This site, on a helix-turn-helix domain-containing protein from Actinomycetota, poses a problem of mixed chemistry. Its loops set acidic and basic side chains among prolines, glycines and exposed backbone, so an antibody must cover small nonpolar patches while replacing the water around neighbouring polar groups. The structures here are models, and every effect on binding comes from calculation rather than experiment.

Target sequence: MEDIGQRLKELRQSRKLSMRKVSEASGFSISFLSKLENGKSSITIKNLIKLLNFYGVTLADIFSGEVVRKIAFPKEERKKVDSPESVTLELLVDESDVEMEPLLGTFKAHARYMDPIEHGGEEFAMVLKGEFRFELGDTAHHLREGDCVYFQGQQSHSWENLSGEEGSLLMVITPPSV

Starting antibody: VH: QVQLVQSGAEVKKPGSSVKVSCKASGGTLRHGAVSWVRQAPGQGLEWMGWIHPYDSYTNYAQKFQGRVIITADESSNTAYMELNSLKSEDTAVYYCAKRQRRLEDSDGEPVKQRGDIWGQGTMVTVSS VL: DIVLTQTPLSLPVSLGDQASISCRSSQSLSDWNWNNYLHWYLQKPGQSPKLLIYKTSNRASGVPDRFSGSGSGTDFTLKISRVEAEDLGVYFCSQLDQNGRWTFGAGTKLELK

Predicted complex (target, then binder):
Amino acid sequence: MEDIGQRLKELRQSRKLSMRKVSEASGFSISFLSKLENGKSSITIKNLIKLLNFYGVTLADIFSGEVVRKIAFPKEERKKVDSPESVTLELLVDESDVEMEPLLGTFKAHARYMDPIEHGGEEFAMVLKGEFRFELGDTAHHLREGDCVYFQGQQSHSWENLSGEEGSLLMVITPPSV
Amino acid sequence: QVQLVQSGAEVKKPGSSVKVSCKASGGTLRHGAVSWVRQAPGQGLEWMGWIHPYDSYTNYAQKFQGRVIITADESSNTAYMELNSLKSEDTAVYYCAKRQRRLEDSDGEPVKQRGDIWGQGTMVTVSS
Amino acid sequence: DIVLTQTPLSLPVSLGDQASISCRSSQSLSDWNWNNYLHWYLQKPGQSPKLLIYKTSNRASGVPDRFSGSGSGTDFTLKISRVEAEDLGVYFCSQLDQNGRWTFGAGTKLELK
């Protein structure tokens, strides 16, 4: 399990990088990178550190096996945040080690939802489908498909799907609340 | 799992101040609110306020407005509660707490359970 | 502010008894604002409170199925089907209001006769 070449291959692939791009950016030849990833060549600690710095990871990370960060998040793997039955809130990324929490909110016709007060920070949202009322403090905003809001999360705020059909919102919160 | 460890017990005179610390380990204090709750001997739980450590936004219970100051230091992963102008009625165990929201996978199986994380409590005794 | 009224304040029991604790909220809860849902805590002697039931009827992690919660509107109940020694302590209901203020009932002490 200590195959450094395989771990480097997983790193490159998780970043969606070709060997050509890694070669151009790092200065290592494509031949060397290929042999290294396939376990057919060794690498000095100095050169390993240079390569890991390009990937943005530490020597400790690569040896622990915790270094590869997932980039693509298939729709089928989404996790759900606890919510009222009329609204489904799905995390669009994994919940660990991120400062941005993107959520897809799917609202049944006329469904309402008040965000948890404890998330604080900043929030951005965009209407993906349908029409929504957004309330923040004493003000209300009628939002149509493609409309956005940005606000500080300290104030009480809520959403209502104004449509007789299912609606949806993209919501991005920082910092994460889950 | 995040754990909250509080500073030790204190004995104070009326009119003085106390500052209780709450250090998080095994996770960051930055995400979500940190609440402070107290309990006088033989009494119920009384919420004092919370802070969002990310932006230092605070919300205080009306009873403590003007006497309580809640702060957070992200670099040390620590929240603080300071209570001023102490009276004998302020003798209590002081707790910090965070809530953890429930998270389910696509099959409906829990990934994170709903729970609360409480510090061990800090006894503050106010006597002359 | 929301006021939570618990009854009884003291509940003497024998081991194996069924126990029932009531909590009444001064404001009706709404399904869409889940911040307003009622929760139950258990505090054992010398310990911090521990979440027992959340959102009226959902057991927290590690809570045995002998604990159940129910209710709607303003009236809520916690039941223990068969009291065990580890269940002794003080039970609190709690609620967040629309401004994130955390409110607790006065507590119900479950104790041996």

Numbering runs sequentially along each chain. Each step applies its swaps to the parent sequence, the best design so far.

## Step 1: Heavy-chain 102 and 104

Heavy-chain R102I and E104Y replace residues whose backbones hydrogen-bond to target Asp82 and Lys80, respectively; the arginine also rests against Asp82. The pair is predicted to strengthen binding and enters the parent sequence. Both backbone bonds survive, and the tyrosine now lies against Lys80 and Asp82. Exchanging an acid near Asp82 for a ring plausibly helps, though neither swap is tested alone.

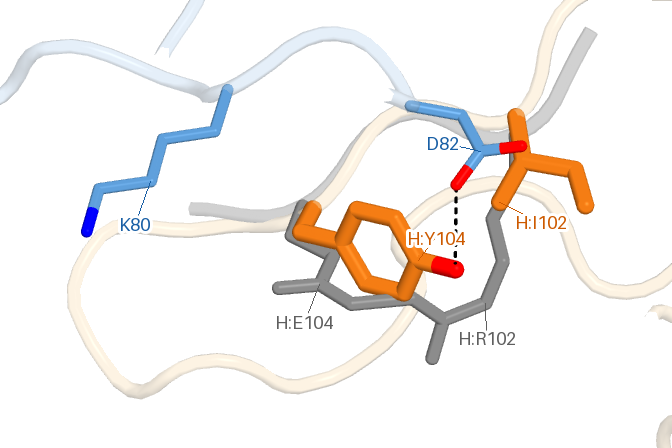
Heavy-chain R102I and E104Y by target Lys80 and Asp82, with old side chains gray, new ones orange and target residues blue. Throughout, dashed lines are the polar contacts of just the one model drawn; the text counts only contacts that most of the models share.

## Step 2: Heavy-chain 52, light-chain 33 and 55

Heavy-chain H52S replaces a ring lying against target His119 and Gly120. Light-chain N33I changes a residue without steady contacts, and light-chain K55Y one salt-bridged to target Asp82. The variant underperforms in silico. Serine only grazes Gly120, isoleucine hardly reaches target Arg112, and tyrosine touches Asp82 without balancing its charge. Lost packing and the lost salt bridge are both suspects.

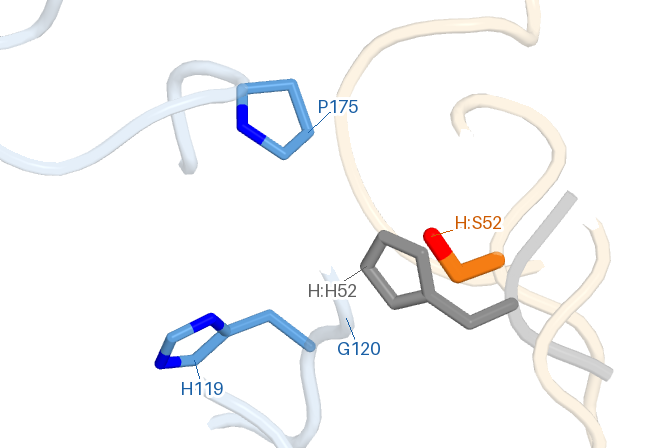
Heavy-chain H52S near target His119, Gly120 and Pro175.

## Step 3: Heavy-chain 52, light-chain 100

Heavy-chain H52L changes the same histidine, while light-chain G100L adds a side chain where there is no steady contact. Together they are predicted to be neutral, so the parent sequence stands. The heavy-chain leucine meets target Glu118, His119 and Gln154, and the light-chain one covers target Pro116 through Glu118. Extra contact evidently need not pay, perhaps because it partly buries an acid.

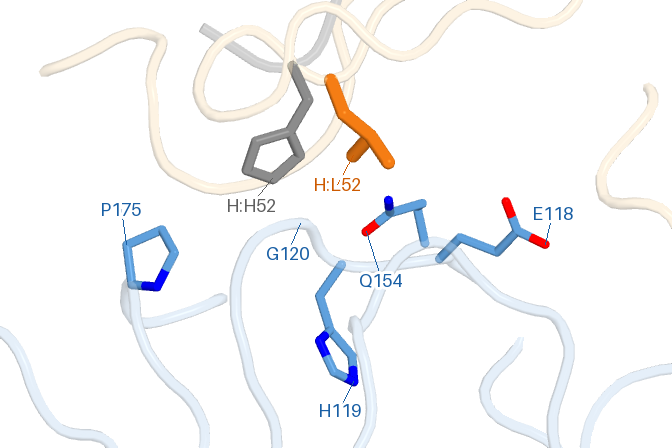
Heavy-chain H52L among target Glu118, His119, Gly120 and Gln154.

## Step 4: Heavy-chain 54 and 101, light-chain 96

Heavy-chain Y54R replaces a ring on target Gly121 and Pro175, and heavy-chain R101N an arginine that touches target Val81 and pairs with Asp115. Light-chain L96N alters a residue with no lasting contact. The combination is predicted to be strongly deleterious. No reliable binding geometry emerges, so the new contacts cannot be read.

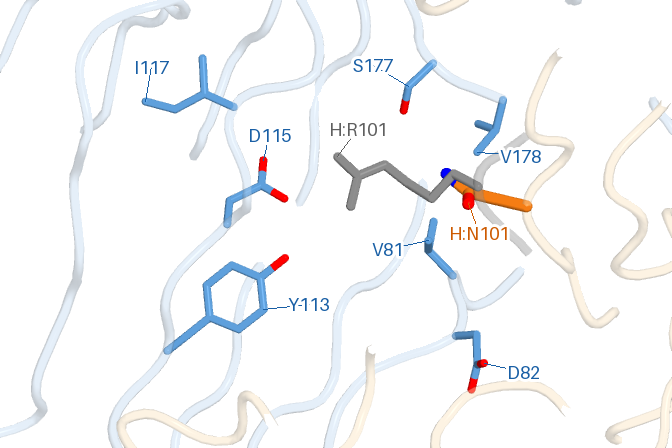
Heavy-chain R101N with target Val81, Asp82 and Asp115.

## Step 5: Heavy-chain 31 and 52, light-chain 33

Heavy-chain H31F and H52P replace histidines on target Pro176 and His119/Gly120, respectively, and light-chain N33R changes the disengaged asparagine. These swaps are expected to hurt badly. Phenylalanine keeps Pro176, proline meets target Gly120 and Gln154, and arginine reaches target Met114. However, the antibody shifts, and light-chain Trp34 leaves target Pro116. Proline's restricted backbone may be distorting its loop.

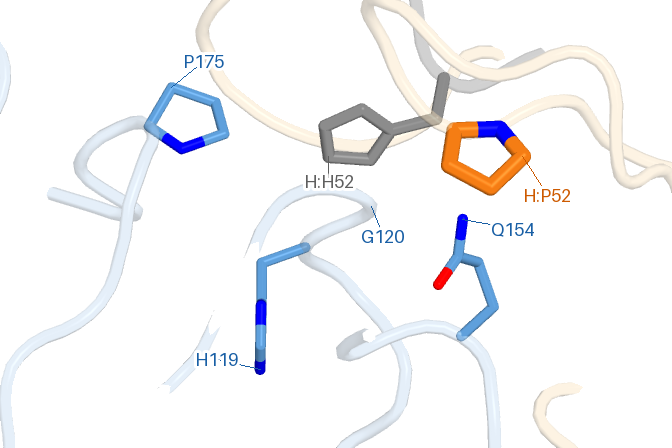
Heavy-chain H52P near target His119, Gly120 and Gln154.

## Step 6: Heavy-chain 31 and 55, light-chain 98

Heavy-chain H31N replaces the histidine on target Pro176, heavy-chain D55N an aspartate bonded to the target Gly121 backbone, and light-chain Q98Y a glutamine against target Met114. This design outperforms its predecessor by a wide margin in silico and becomes the parent sequence.

The tyrosine spans target Met114 and Pro116, and its backbone bonds to that of Ile117. Heavy-chain Asn55 hydrogen-bonds to target Gln154, Asn31 makes only glancing contact, and Trp50 settles onto target Ile117 and Glu118. Covering a nonpolar patch and removing a negative charge near target acids could both contribute.

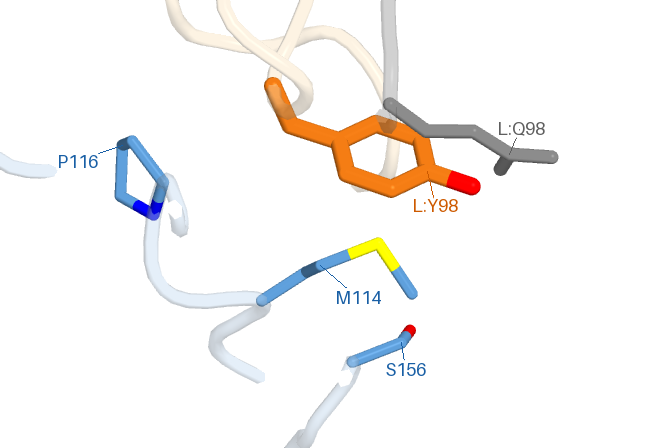
Light-chain Q98Y beside target Met114 and Pro116.

## Step 7: Heavy-chain 104 and 106

Heavy-chain Y104N replaces the tyrosine, which now both packs against and hydrogen-bonds to target Asp82; heavy-chain S106D replaces a serine against target Glu77. Binding is predicted to weaken. Asparagine keeps only the backbone bond to target Lys80, and aspartate merely brushes target Glu76 and Arg78. The shorter amide probably cannot reach Asp82, and nearby glutamates may repel the added acid.

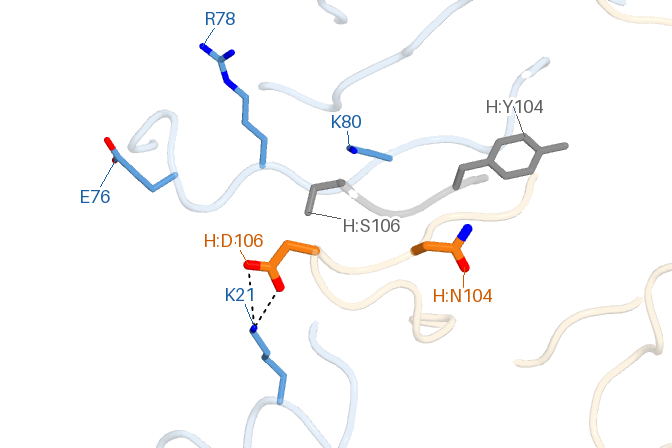
Heavy-chain Y104N and S106D near target Glu76, Arg78 and Lys80, with the old binder superposed on the new pose.

## Step 8: Heavy-chain 31 and 104, light-chain 37

Heavy-chain N31K changes a residue skimming target Pro175 and Pro176. Heavy-chain Y104T and light-chain Y37I replace tyrosines hydrogen-bonded to target Asp82. The set is expected to hurt. Lysine gains Pro176 packing and a bond to the target Val178 backbone, but neither threonine nor isoleucine holds Asp82, which likely outweighs that gain.

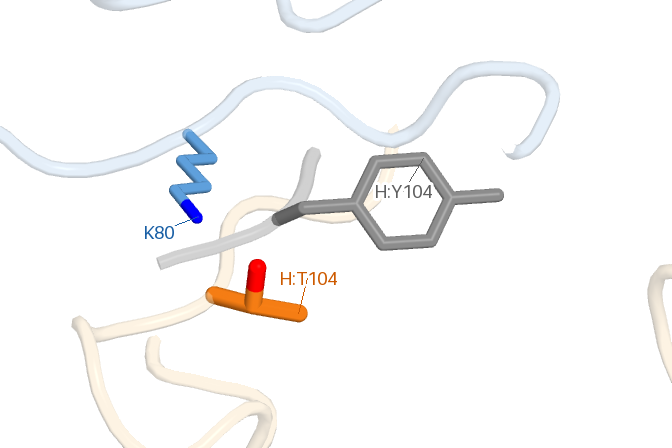
Heavy-chain Y104T by target Lys80, with the old binder superposed on the new pose.

## Step 9: Heavy-chain 30, 55 and 104

Heavy-chain R30N, N55I and Y104L replace, in order, a salt-bridge partner of target Glu99 and hydrogen-bond partners of target Gln154 and Asp82. In silico, the result underperforms severely. Isoleucine and leucine still touch Gln154 and Asp82, while asparagine only skims target Pro175. Nonpolar contact seems a poor substitute for the lost polar pairings.

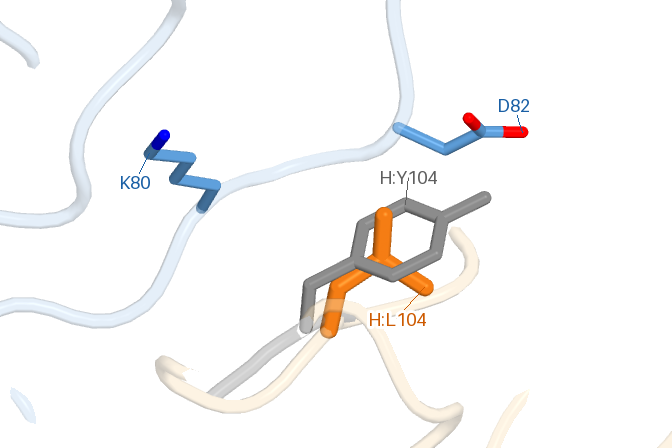
Heavy-chain Y104L beside target Lys80 and Asp82.

## Step 10: Heavy-chain 103 and 106

Heavy-chain L103T changes a leucine against target Val81 and Val178, and heavy-chain S106Q the serine by target Glu77. The pair is predicted to be deleterious. Threonine retains both valines, while glutamine only brushes target Glu76 through Arg78. The contacts explain little, though a smaller, more polar side chain may cover valines less well.

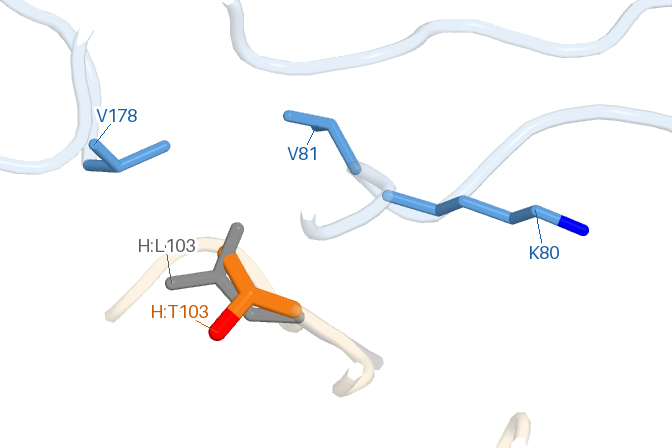
Heavy-chain L103T with target Lys80, Val81 and Val178.

## Step 11: Heavy-chain 101 and 105

Heavy-chain R101L replaces an arginine that now lies along target Val81 and Val178 and hydrogen-bonds to His119 and Ser177. Heavy-chain D105N changes a residue grazing target Arg78 and Lys79. A steep weakening of binding is predicted. Asparagine sits much as aspartate did, whereas leucine touches target Glu118 and Val178 without hydrogen bonds. Losing arginine's reach and polar tip is the likelier cause.

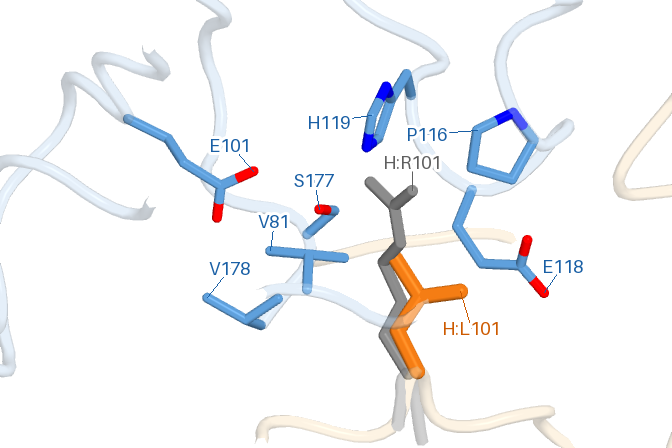
Heavy-chain R101L among target Glu118, His119, Ser177 and Val178.

## Step 12: Heavy-chain 104, light-chain 37

Heavy-chain Y104F and light-chain Y37F each take the hydroxyl from a tyrosine bonded to target Asp82. They are expected to hurt greatly. The heavy-chain ring still rests on Asp82 and its backbone still binds target Lys80, but the light-chain ring loses steady contact. So small a chemical change points to the hydroxyls, jointly, as important: an enclosed carboxylate needs hydrogen-bond donors in place of water.

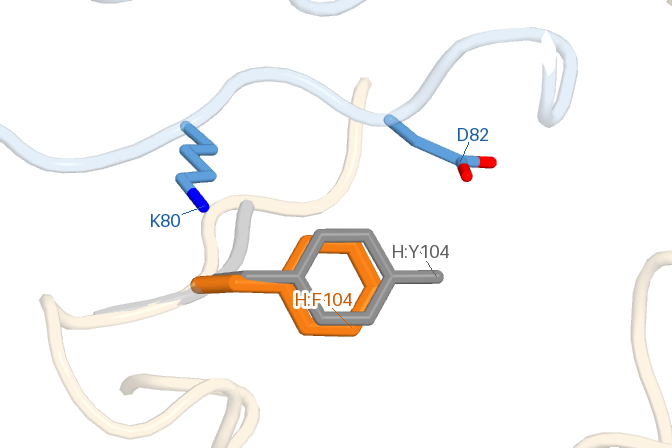
Heavy-chain Y104F beside target Lys80 and Asp82.

## Step 13: Heavy-chain 57 and 106

Heavy-chain Y57L replaces a ring against target Gln154, and heavy-chain S106A trims the serine by target Glu77. This variant underperforms markedly in silico. Leucine scarcely reaches target Gly153, alanine loses Glu77, and heavy-chain Asn55 trades Gln154 for the target Gly120 backbone. The ring may help hold Gln154 in place for its partner.

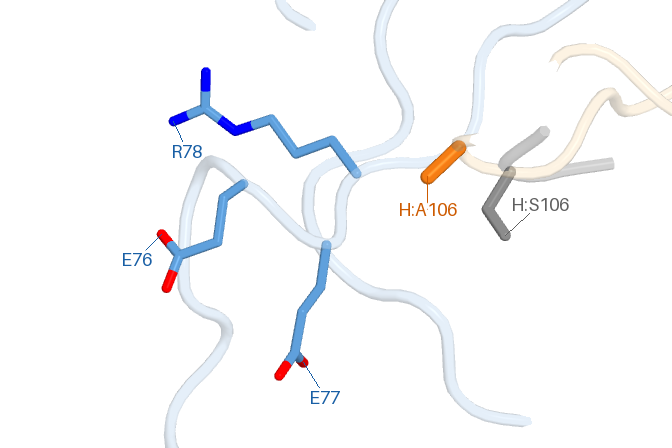
Heavy-chain S106A near target Glu76, Glu77 and Arg78.

## Step 14: Heavy-chain 101 and 102, light-chain 55

Heavy-chain R101V replaces the arginine bonded to target His119 and Ser177. Heavy-chain I102N and light-chain K55R change residues holding target Asp82 by a backbone bond and a salt bridge, respectively. The trio is predicted to be highly deleterious. Both links to Asp82 persist, but valine reaches only target Val81, again suggesting that heavy-chain 101 needs length and hydrogen-bond donors.

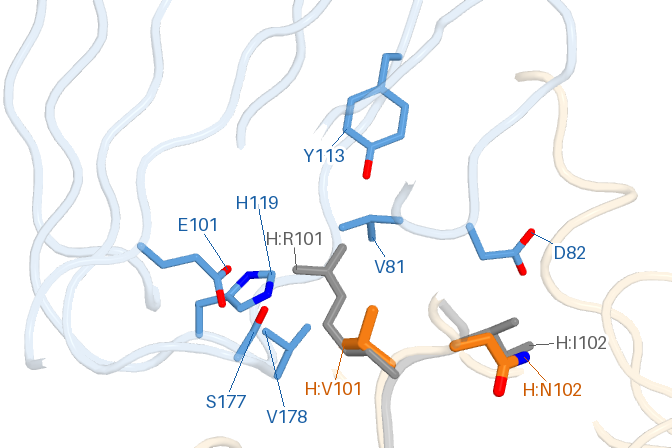
Heavy-chain R101V and I102N with target Val81, Asp82, His119 and Ser177.

## Step 15: Heavy-chain 30 and 54

Heavy-chain R30T replaces the partner of target Glu99. Heavy-chain Y54L replaces a tyrosine that covers target Gly121, Glu122 and Pro175 and hydrogen-bonds to Glu122. The swaps are predicted to weaken binding sharply. Leucine keeps only Pro175, which threonine just grazes. Both target glutamates lose a partner, probably accounting for much of the cost.

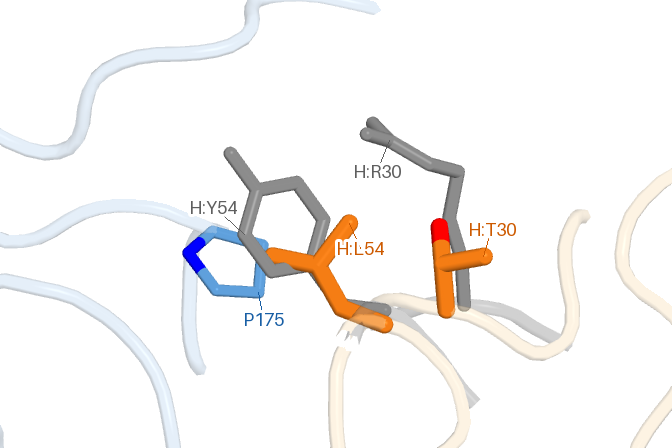
Heavy-chain Y54L and R30T near target Pro175, with the old binder superposed on the new pose.

## What the target wants

The best design comes from step 6 and carries heavy-chain H31N, D55N, R102I and E104Y with light-chain Q98Y. It far outperforms the starting antibody in silico, and its interface is modelled with confidence.

Final antibody: VH: QVQLVQSGAEVKKPGSSVKVSCKASGGTLRNGAVSWVRQAPGQGLEWMGWIHPYNSYTNYAQKFQGRVIITADESSNTAYMELNSLKSEDTAVYYCAKRQRILYDSDGEPVKQRGDIWGQGTMVTVSS VL: DIVLTQTPLSLPVSLGDQASISCRSSQSLSDWNWNNYLHWYLQKPGQSPKLLIYKTSNRASGVPDRFSGSGSGTDFTLKISRVEAEDLGVYFCSQLDYNGRWTFGAGTKLELK

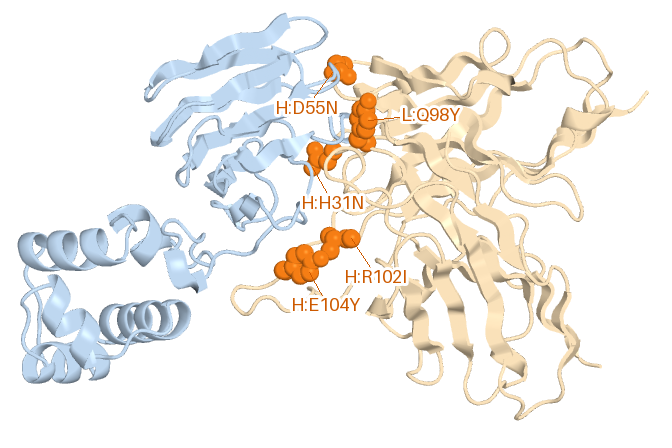
The final complex, with the target pale blue, the binder pale orange and side chains changed from the start as orange spheres.

The predictions favor polar partners for the target's acids. Target Asp82 takes hydrogen bonds from heavy-chain Tyr104 and light-chain Tyr37, plus a salt bridge from light-chain Lys55. Heavy-chain Arg30, Arg99 and Tyr54 pair with target Glu99, Glu118 and Glu122, respectively, and heavy-chain Arg101 stretches to target His119 and Ser177.

Around these, the models favor aromatic rings: light-chain Trp32, Trp34 and Tyr98 over the target's Met114 region, heavy-chain Trp50 on target Ile117, and heavy-chain Tyr57 beside Asn55 at target Gln154. The heavy-chain backbone at 102 and 104 pairs with target Asp82 and Lys80, with leucine preferred at 103 and serine at 106.

Because swaps come in groups, each preference is an inference. The predictions argue against stripping the tyrosine hydroxyls, shortening heavy-chain Arg30 or Arg101, putting serine or proline at heavy-chain 52, and trading polar bonds for nonpolar contact alone.